# Self-study: mutations in a nanobody against a phage tail assembly protein

The target is a phage tail assembly protein from Sulfuricurvum sp.; the sequence shown may be one domain of it.

Target, numbered sequentially: MPKNEITSTEENNVTEERLDSVIVKLHDGKEVKMRRPKGRDMIASGVTTNPAMQEAIMISNLCMMTPQEVEDLDGDDFMLLVKERERFLK

Starting nanobody, numbered sequentially: QVQLQESGGGLVQPGGSLRLSCAASGDIFGFHIIGWYRQSPGKQRELVATINNGGDTKHVYSVKGRFTISRENAKNAWYLQMNSLKPEDTGVYYCHAAGFGLPESWGQGTQVTVSS

In silico complex, binder last:
């Protein structure tokens, strides 16, 4: 009988599941997979000092979106993706 | 605009290998995603592989495990290592680059022919 259990830890009275990716549903119903950020993504976004472009670079890398696809996002969808990215970095 | 030039194409037997190179005329540091596309006669150009500036790669299913894309920013170049080549890999291969606020750039294409 295969075992698929993941043992939870109760240290600090809170157990939080760490996600490697999330699916984000855009306003038009499209789904975008966003992987968890890594240090290499932070370094890659440092090619610019423009904060909006840093966010766009992060979204492009994490969601495997082209620059044009990111630039064409509805503003609310762009901000949704930024918000979802931030949830990885607690 | 940055100009792109492919090299490394040619005629190879099935099961053989080729390494395609894309040389850029300028700094590729600003390109956020670079890649390779291919086109057979009478068909639309299709994605083969991409790599973003965070190092994530994507390969079309038919080449997964056989082709590897890599990026060398210091040399303004990227590569497609093609192993275990099949006749259906025959086509014109184009390198491609895109960045935020930049026009897309395409190479002129290099012919890859896999023939027994």
């Amino acid at each position: 009988m295969p075992k698929n259990e993941i043992t939870s830890t109760e240290e600090n009275n809170v157990t939080e599941e760490r996600l490697d990716s999330v699916i984000v549903k855009l306003h038009d119903g499209k789904e975008v997979k966003m992987r968890r950020p890594k240090g290499r993504d932070m370094i890659a976004s440092g090619v610019t000092t423009n904060p909006a472009m840093q966010e766009a670079i992060m979204i492009s890398n994490l969601c495997m979106m082209t620059p044009q696809e990111v630039e064409d996002l509805d503003g609310d969808d762009f901000m949704l993706l930024v918000k979802e990215r931030e949830r990885f970095l607690k | 605009q940055v100009q792109l030039q492919e090299s490394g194409g040619g005629l190879v037997q099935p099961g053989g290998s080729l390494r395609l190179s894309c040389a850029a005329s300028g700094d590729i540091f600003g390109f956020h995603i670079i890649g390779w596309y291919r086109q057979s006669p009478g068909k639309q150009r299709e994605l083969v592989a991409t790599i973003n500036n965070g190092g994530d790669t994507k390969h079309v299913y038919s080449v997964k495990g056989r082709f590897t894309i890599s990026r060398e920013n210091a040399k303004n170049a990227w590569y497609l290592q093609m192993n275990s080549l099949k006749p259906e890999d025959t086509g014109v291969y184009y390198c491609h680059a895109a960045g935020f606020g930049l026009p897309e750039s395409w190479g002129q294409g290099t012919q890859v022919t896999v023939s027994s």

Nobody has measured binding here: the structures and the effects of every mutation are computed by a structure prediction model.

## T to F at position 50

Q: T50 sits in CDR2 and has no steady contact with the target. What does T to F at position 50 do to the starting design?

A: The modelled interaction gets much stronger, and this mutant becomes the template. F50 now packs against the target's loop residues M64 and T66, and the nanobody's K58 also packs on M64. N53 gains a hydrogen bond to the backbone of the target's A44, while F29 loses its packing on V47. A likely reason is that a large aromatic side chain covers nonpolar surface that the small, polar T left unused.

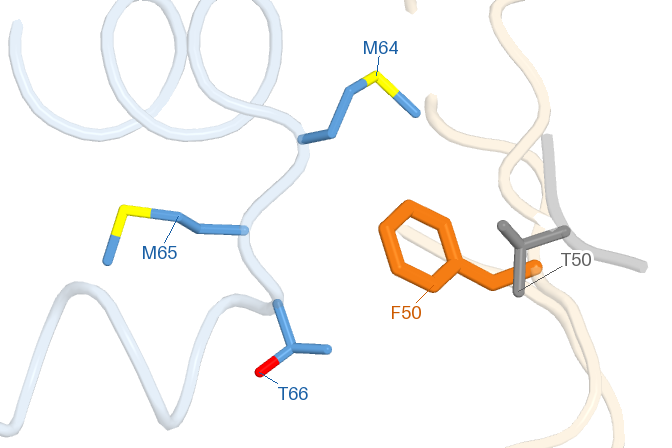
T50F in close-up, with the old side chain gray, the new one orange and target residues M64, M65 and T66 blue. Dashes in these pictures mark polar contacts in a single prediction; the text follows the consensus of the predictions, so the two can differ.

## D to N at position 56

Q: D56, in CDR2, forms salt bridges with the target's R35 and R40, packs on M64 and lies close to the like-charged D41. What happens with D to N at position 56?

A: This mutant underperforms the template in silico, so the template stays. N56 still packs on M64, but both salt bridges are gone, and so is the hydrogen bond from the backbone of neighboring G54 to R40. N is similar in size to D but uncharged, so the loss of attraction to the two arginines probably matters more than any relief from D41.

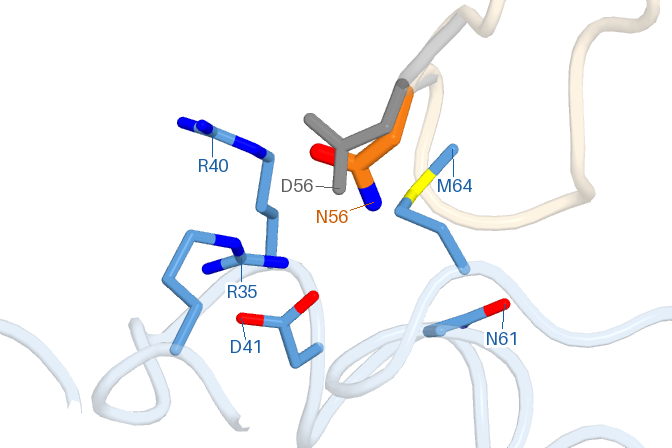
D56N in close-up, with target residues R35, R40, D41, N61 and M64.

## K to F at position 58

Q: K58, in CDR2, packs on the target's M64 and hydrogen-bonds to its backbone. Can an aromatic ring do as well, with K to F at position 58?

A: The mutation is expected to hurt, and the template is unchanged. F58 keeps only a marginal contact with M64 and has no hydrogen bond there. F gained ground at position 50, but here it replaces a side chain already in use. The likely cost is the polar contact, which F's side chain cannot make.

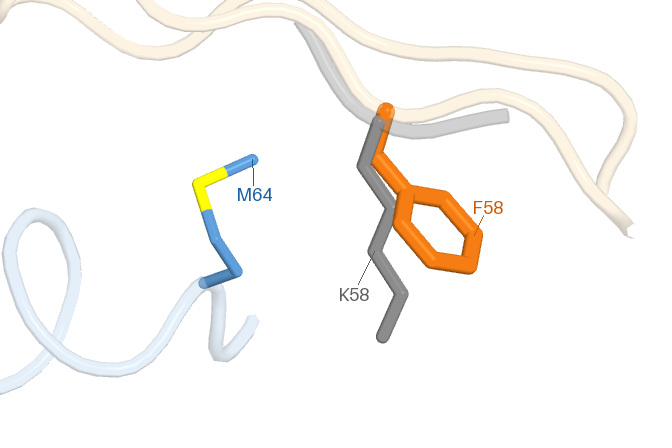
K58F in close-up, with target residue M64.

## H to P at position 32

Q: H32, in CDR1, packs on the target's I57, S60 and P67 and hydrogen-bonds to S60 and N61. How does the template respond to H to P at position 32?

A: The mutation is predicted to destabilize the complex strongly, and it is not kept. P32 packs only on S60 and makes neither hydrogen bond. Nearby, N52 and A98 pick up contacts, but I33 loses T66 and N53 loses its bond to the backbone of A44. P's small, nonpolar side chain cannot replace the polar contacts of H, which probably explains part of the drop.

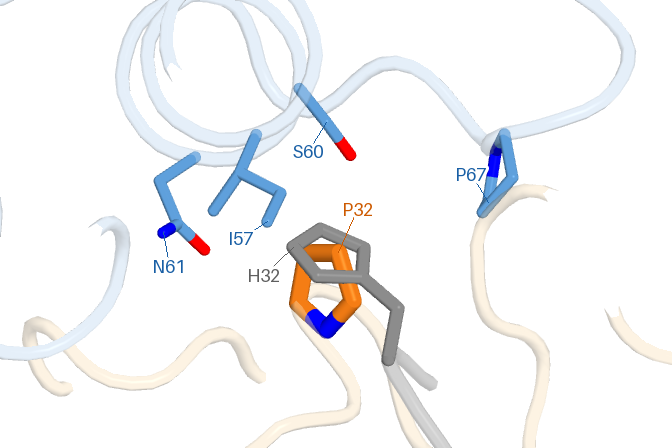
H32P in close-up, with target residues I57, S60, N61 and P67.

## H to A at position 32, N to A at position 53, G to F at position 54, E to P at position 104

Q: Four mutations arrive together. H32 has the contacts just described; N53, in CDR2, hydrogen-bonds to N61 and the backbone of A44; G54 offers a backbone hydrogen bond to R40; E104, in CDR3, has no steady target contact. What is their joint effect?

A: Together they are predicted to stabilize the complex by a wide margin, and this mutant becomes the template. A32 has only a faint contact with P67, A53 has none that is steady, and P104 is as uninvolved as E104 was. F54 is the clear gain, packing on the target's R40, D41, A44 and N61. D56 loses its salt bridge with R35 but keeps the one with R40. The new aromatic surface may outweigh the lost polar contacts, though the four effects cannot be separated here.

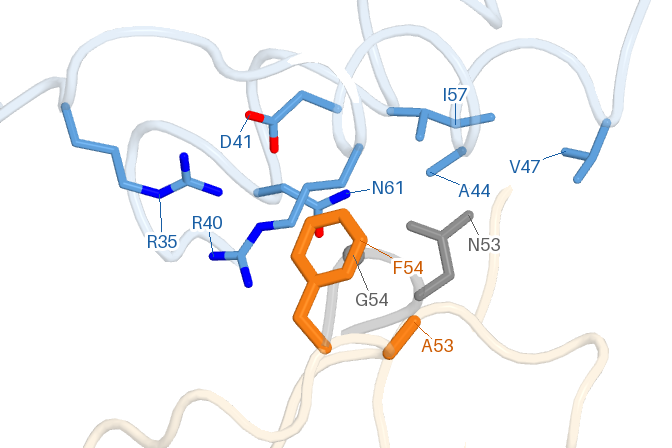
G54F and N53A in close-up, with target residues R35, R40, D41, A44, V47, I57 and N61.

## F to T at position 50

Q: F50 now packs on the target's M64, M65 and T66. What if F to T at position 50 restores the original residue in the new template?

A: The modelled interaction gets far weaker, and F50 stays. T50 has only a slight contact with M64. The neighbors shift too: I33 trades P67 for M64 and M65, D56 no longer packs on M64, and K58 loses its hydrogen bond to that residue's backbone. T is probably too small to fill the space F covers beside the methionines.

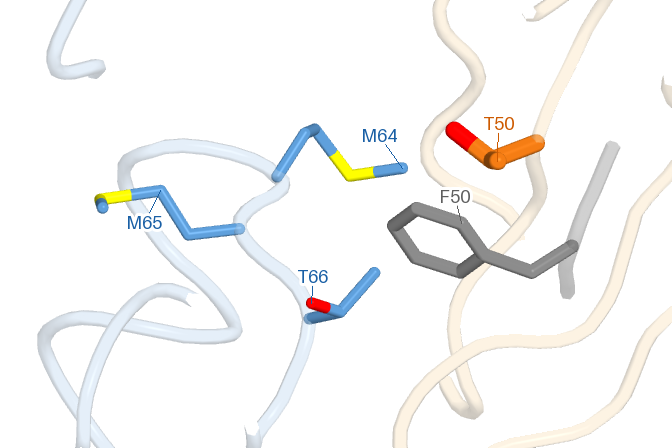
F50T in close-up, with target residues M64, M65 and T66.

## I to P at position 33, G to R at position 99

Q: I33, in CDR1, packs on the target's T66 and P67, while G99, in CDR3, lightly contacts P67 and E71. What do I to P at position 33 and G to R at position 99 do together?

A: The pair is expected to hurt badly, so the template remains. P33 holds on to P67 but loses T66, and R99 finds no more than a light contact with P67. These modest contact changes do not fully explain so large a drop, and the two mutations are not tested apart.

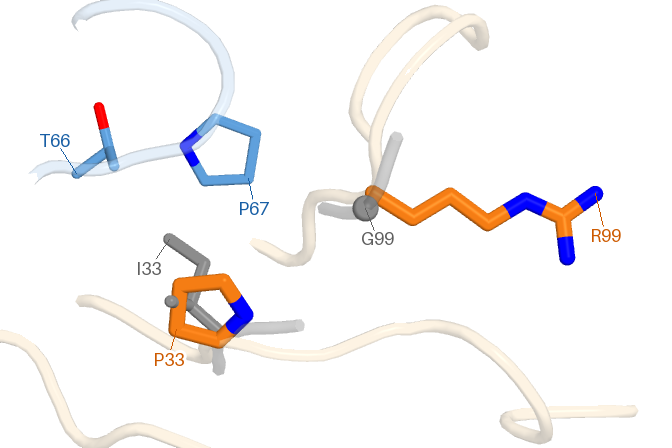
I33P and G99R in close-up, with target residues T66 and P67.

## A to I at position 32, F to Q at position 100

Q: F100, in CDR3, packs on seven target residues: M53, A56, I57, S60, P67, V70 and E71. A32 has little contact. How does a mutant with A to I at position 32 and F to Q at position 100 fare?

A: It falls far behind the template in silico and is dropped. Q100 packs on only A56, I57 and P67, I32 has no steady target contact, and I33 loses T66. Polar Q is a likely poor match for a largely nonpolar surface, though I32 may share the blame.

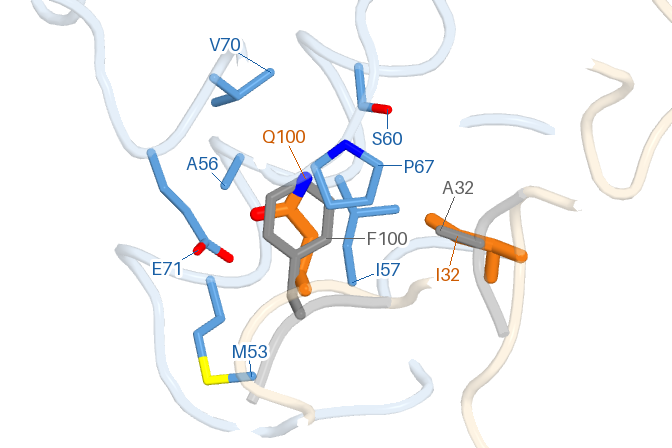
F100Q and A32I in close-up, with target residues M53, A56, I57, S60, P67, V70 and E71.

## A to H at position 32, I to P at position 34, F to T at position 50, F to Q at position 54

Q: This mutant brings H back at position 32, changes the non-contacting CDR1 residue I34 to P, and replaces both CDR2 aromatics, with T at position 50 and Q at position 54. Does the template lose or gain?

A: It loses heavily: the complex is predicted to be strongly destabilized, and nothing carries forward. T50 is left with a trace of contact to M64. Q54 packs on R35, R40 and D41 but not on A44 or N61. H32 makes no steady contact this time, and I33 loses both T66 and P67. D56 regains its salt bridge with R35, yet that does not rescue the design. Losing F50 alone is already costly, so it probably contributes; the other shares are unknown.

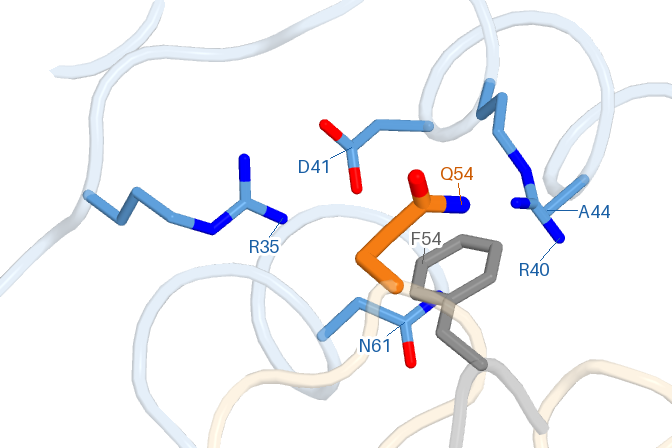
F54Q in close-up, with target residues R35, R40, D41, A44 and N61.

## F to W at position 54

Q: F54 packs on the target's R40, D41, A44 and N61. Is a larger aromatic, through F to W at position 54, an improvement?

A: No, W54 greatly underperforms F54 in silico, and the template holds. It packs on R40 and A44 but loses D41 and N61. W's bulk may fit this spot poorly, despite its aromatic character.

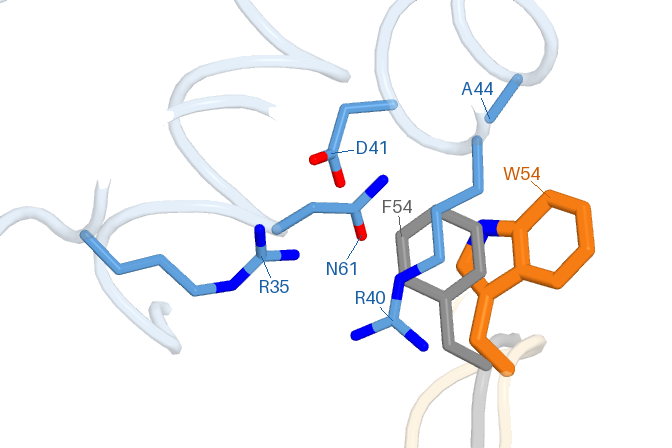
F54W in close-up, with target residues R35, R40, D41, A44 and N61.

## A to H at position 32, A to N at position 53

Q: Both alanines in the template replaced residues that once had contacts. What follows from A to H at position 32 and A to N at position 53, with F50 and F54 in place?

A: The modelled interaction gets stronger, and this mutant is the new template. H32 again packs on I57, S60 and P67 and hydrogen-bonds to S60 and N61. N53 makes no steady target contact, but N52 gains a hydrogen bond to N61. The recovered polar contacts of H32 are the likeliest source of the gain, although the two mutations come as a pair.

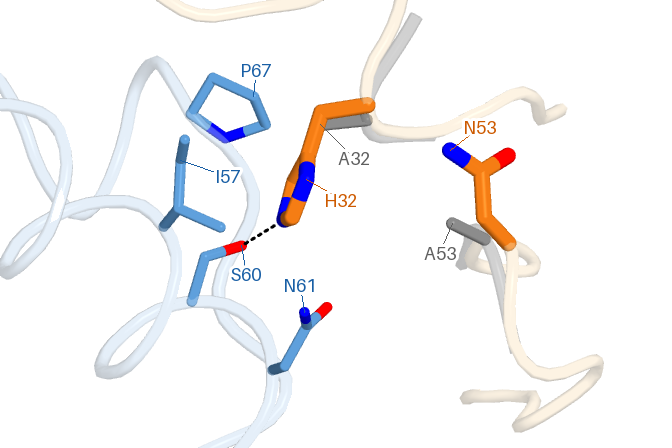
A32H and A53N in close-up, with target residues I57, S60, N61 and P67.

## F to L at position 54

Q: Does position 54 need an aromatic ring, or will F to L at position 54 serve?

A: L54 performs about as well as F54 in silico, so the template is left as it is. L54 keeps R40, A44 and N61 but loses D41, while N53 gains a hydrogen bond to N61. A nonpolar side chain of moderate size seems to be enough here, with or without a ring.

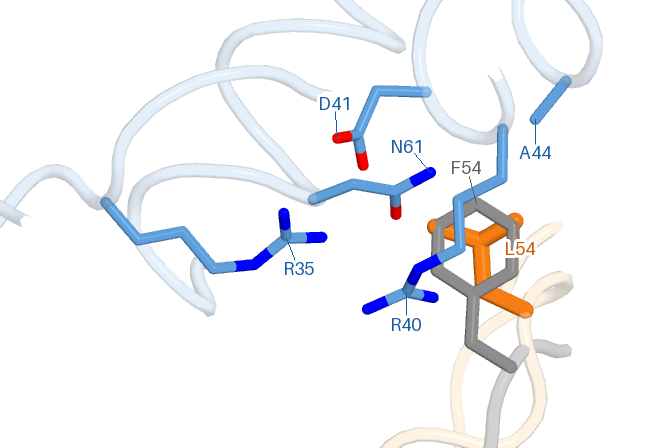
F54L in close-up, with target residues R35, R40, D41, A44 and N61.

## F to L at position 50, N to H at position 52, D to E at position 56, F to K at position 100

Q: Four contacting residues change at once: F50, N52 with its hydrogen bond to N61, D56 with its salt bridge to R40, and F100 on its broad nonpolar patch. How does the mutant compare with the template?

A: It is far weaker in the model and is rejected. The prediction does not settle on a reliable placement, so no new contacts can be read. Putting charged K where F100 met nonpolar residues is a plausible problem, but the four mutations cannot be told apart.

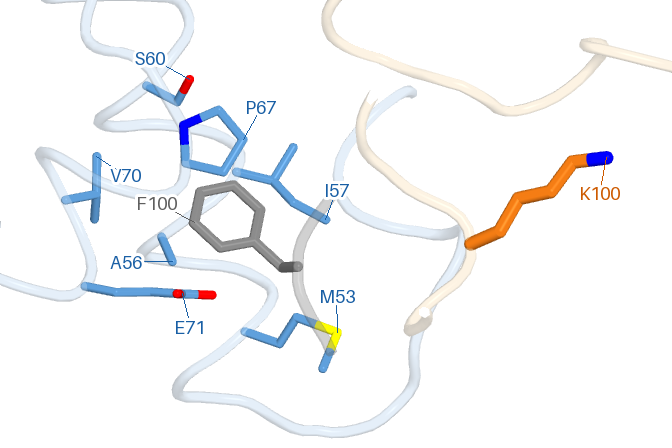
F100K laid onto the earlier design's pose, with target residues M53, A56, I57, S60, P67, V70 and E71.

## I to L at position 33, F to Y at position 54, F to Y at position 100, G to R at position 101

Q: These mutations look milder: I to L at position 33, and F to Y at positions 54 and 100. The fourth, G to R at position 101 in CDR3, alters a residue that lightly touches M53 and E71. What is the combined result?

A: The mutant is expected to bind far less well, and the template stands. Again the model gives no dependable interface to inspect. Y adds a polar group to each ring and R adds bulk and charge, any of which might disturb the fit; which one matters is unresolved.

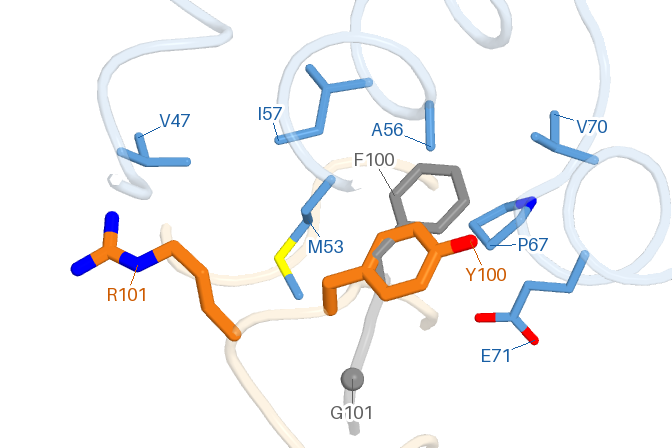
F100Y and G101R laid onto the earlier design's pose, with target residues V47, M53, A56, I57, P67, V70 and E71.

## D to G at position 56

Q: D56 now has a salt bridge with the target's R40 and packs on M64. What does D to G at position 56 cost or gain?

A: It costs a great deal: the complex is predicted to be much less stable, and D56 is retained. G56 has scant contact with M64 and no salt bridge. N52 also loses its hydrogen bond to N61, and F54 its packing on D41. Without a side chain, G can supply neither charge nor packing, a likely cause of the drop.

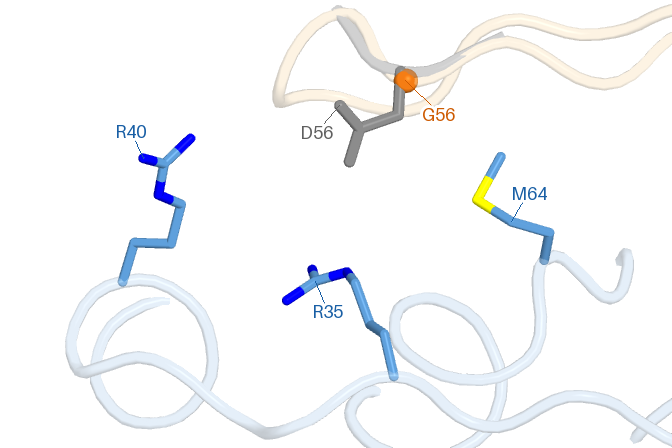
D56G in close-up, with target residues R35, R40 and M64.

## T to M at position 57

Q: T57, in CDR2, lightly touches the target's M64. Does the longer, nonpolar side chain from T to M at position 57 matter?

A: Hardly: the mutant matches the template in silico, which therefore stays. M57 has the same light contact with M64, so the added size apparently finds no new surface to cover.

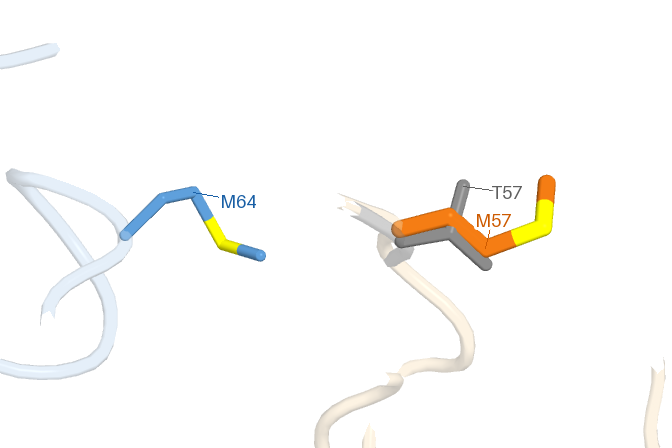
T57M in close-up, with target residue M64.

## H to Y at position 32, K to N at position 58

Q: Y can also form hydrogen bonds, and N is polar like K. How do H to Y at position 32 and K to N at position 58 perform together?

A: The pair is predicted to weaken the complex severely, and neither mutation is kept. Y32 has no steady target contact, so the packing and both hydrogen bonds of H32 vanish. N58 keeps the hydrogen bond to the backbone of M64 but not the packing. The larger Y may not fit where H does, though K58N could also contribute.

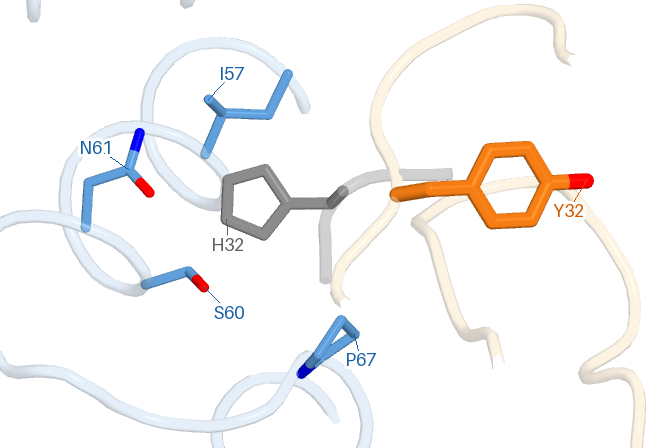
H32Y in close-up, with target residues I57, S60, N61 and P67.

## I to W at position 33, F to P at position 50, N to I at position 52, K to M at position 58

Q: Here I33 becomes the much larger W, F50 becomes P, and the polar N52 and K58 become I and M. Does the extra nonpolar character help?

A: No, the modelled interaction becomes far weaker, and the template is unchanged. W33 reaches M64, M65, T66 and P67, and I52 packs on N61. Against that, P50 touches only M64, M58 has no steady contact, H32 loses its bond to N61, and F54 loses D41 and N61. Added packing at position 33 probably does not make up for the contacts lost elsewhere.

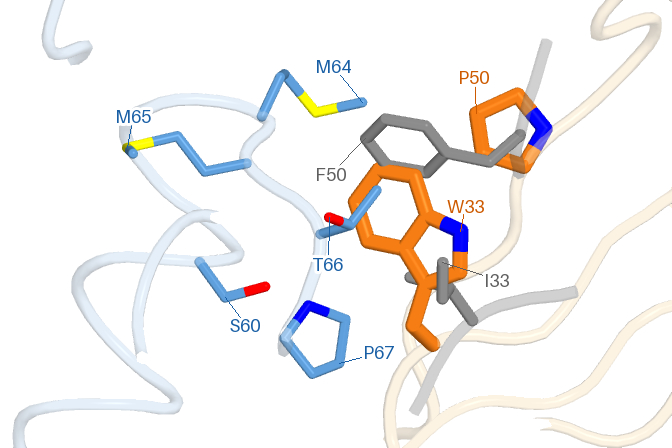
I33W and F50P in close-up, with target residues S60, M64, M65, T66 and P67.

## The final design

The overall best is the mutant that brought back H32 and N53. It differs from the start by F50, F54 and P104, and is predicted to be far better than the start.

Final nanobody: QVQLQESGGGLVQPGGSLRLSCAASGDIFGFHIIGWYRQSPGKQRELVAFINNFGDTKHVYSVKGRFTISRENAKNAWYLQMNSLKPEDTGVYYCHAAGFGLPPSWGQGTQVTVSS

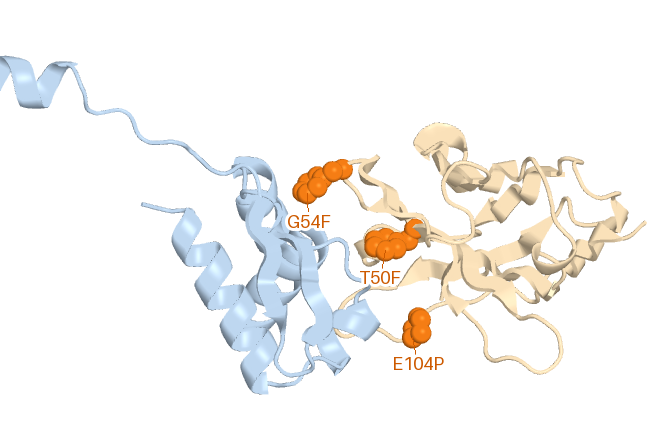
The whole final complex, with the target pale blue, the nanobody pale orange and the side chains that differ from the start as orange spheres.

## What this target wants from a binder

Q: Which positions carry the interface, and what does each need?

A: The predictions favor F at position 50, against the target's M64, M65 and T66; going back to T is costly. At position 54 they favor a nonpolar side chain of moderate size, F or L, over the bulkier W. F100 covers the broad patch from M53 to E71, and every mutant that replaces it does far worse, though always alongside other mutations.

Polar contacts count as well. The predictions favor a negative charge at position 56, facing R40: N is worse and G much worse, while E remains untested on its own. They favor K at position 58, which combines packing with a hydrogen bond at M64. H at position 32 looks best for reaching S60 and N61; P is clearly poor there, and the evidence on A, I and Y is mixed with other changes. I33 also appears worth keeping, with the same caution.

Q: What is best avoided?

A: The predictions advise against small residues at position 50, loss of charge at position 56, and trading the polar contacts of H32 or K58 for nonpolar bulk. Position 57 seems indifferent to T or M, and the separate effect of P104 is unknown.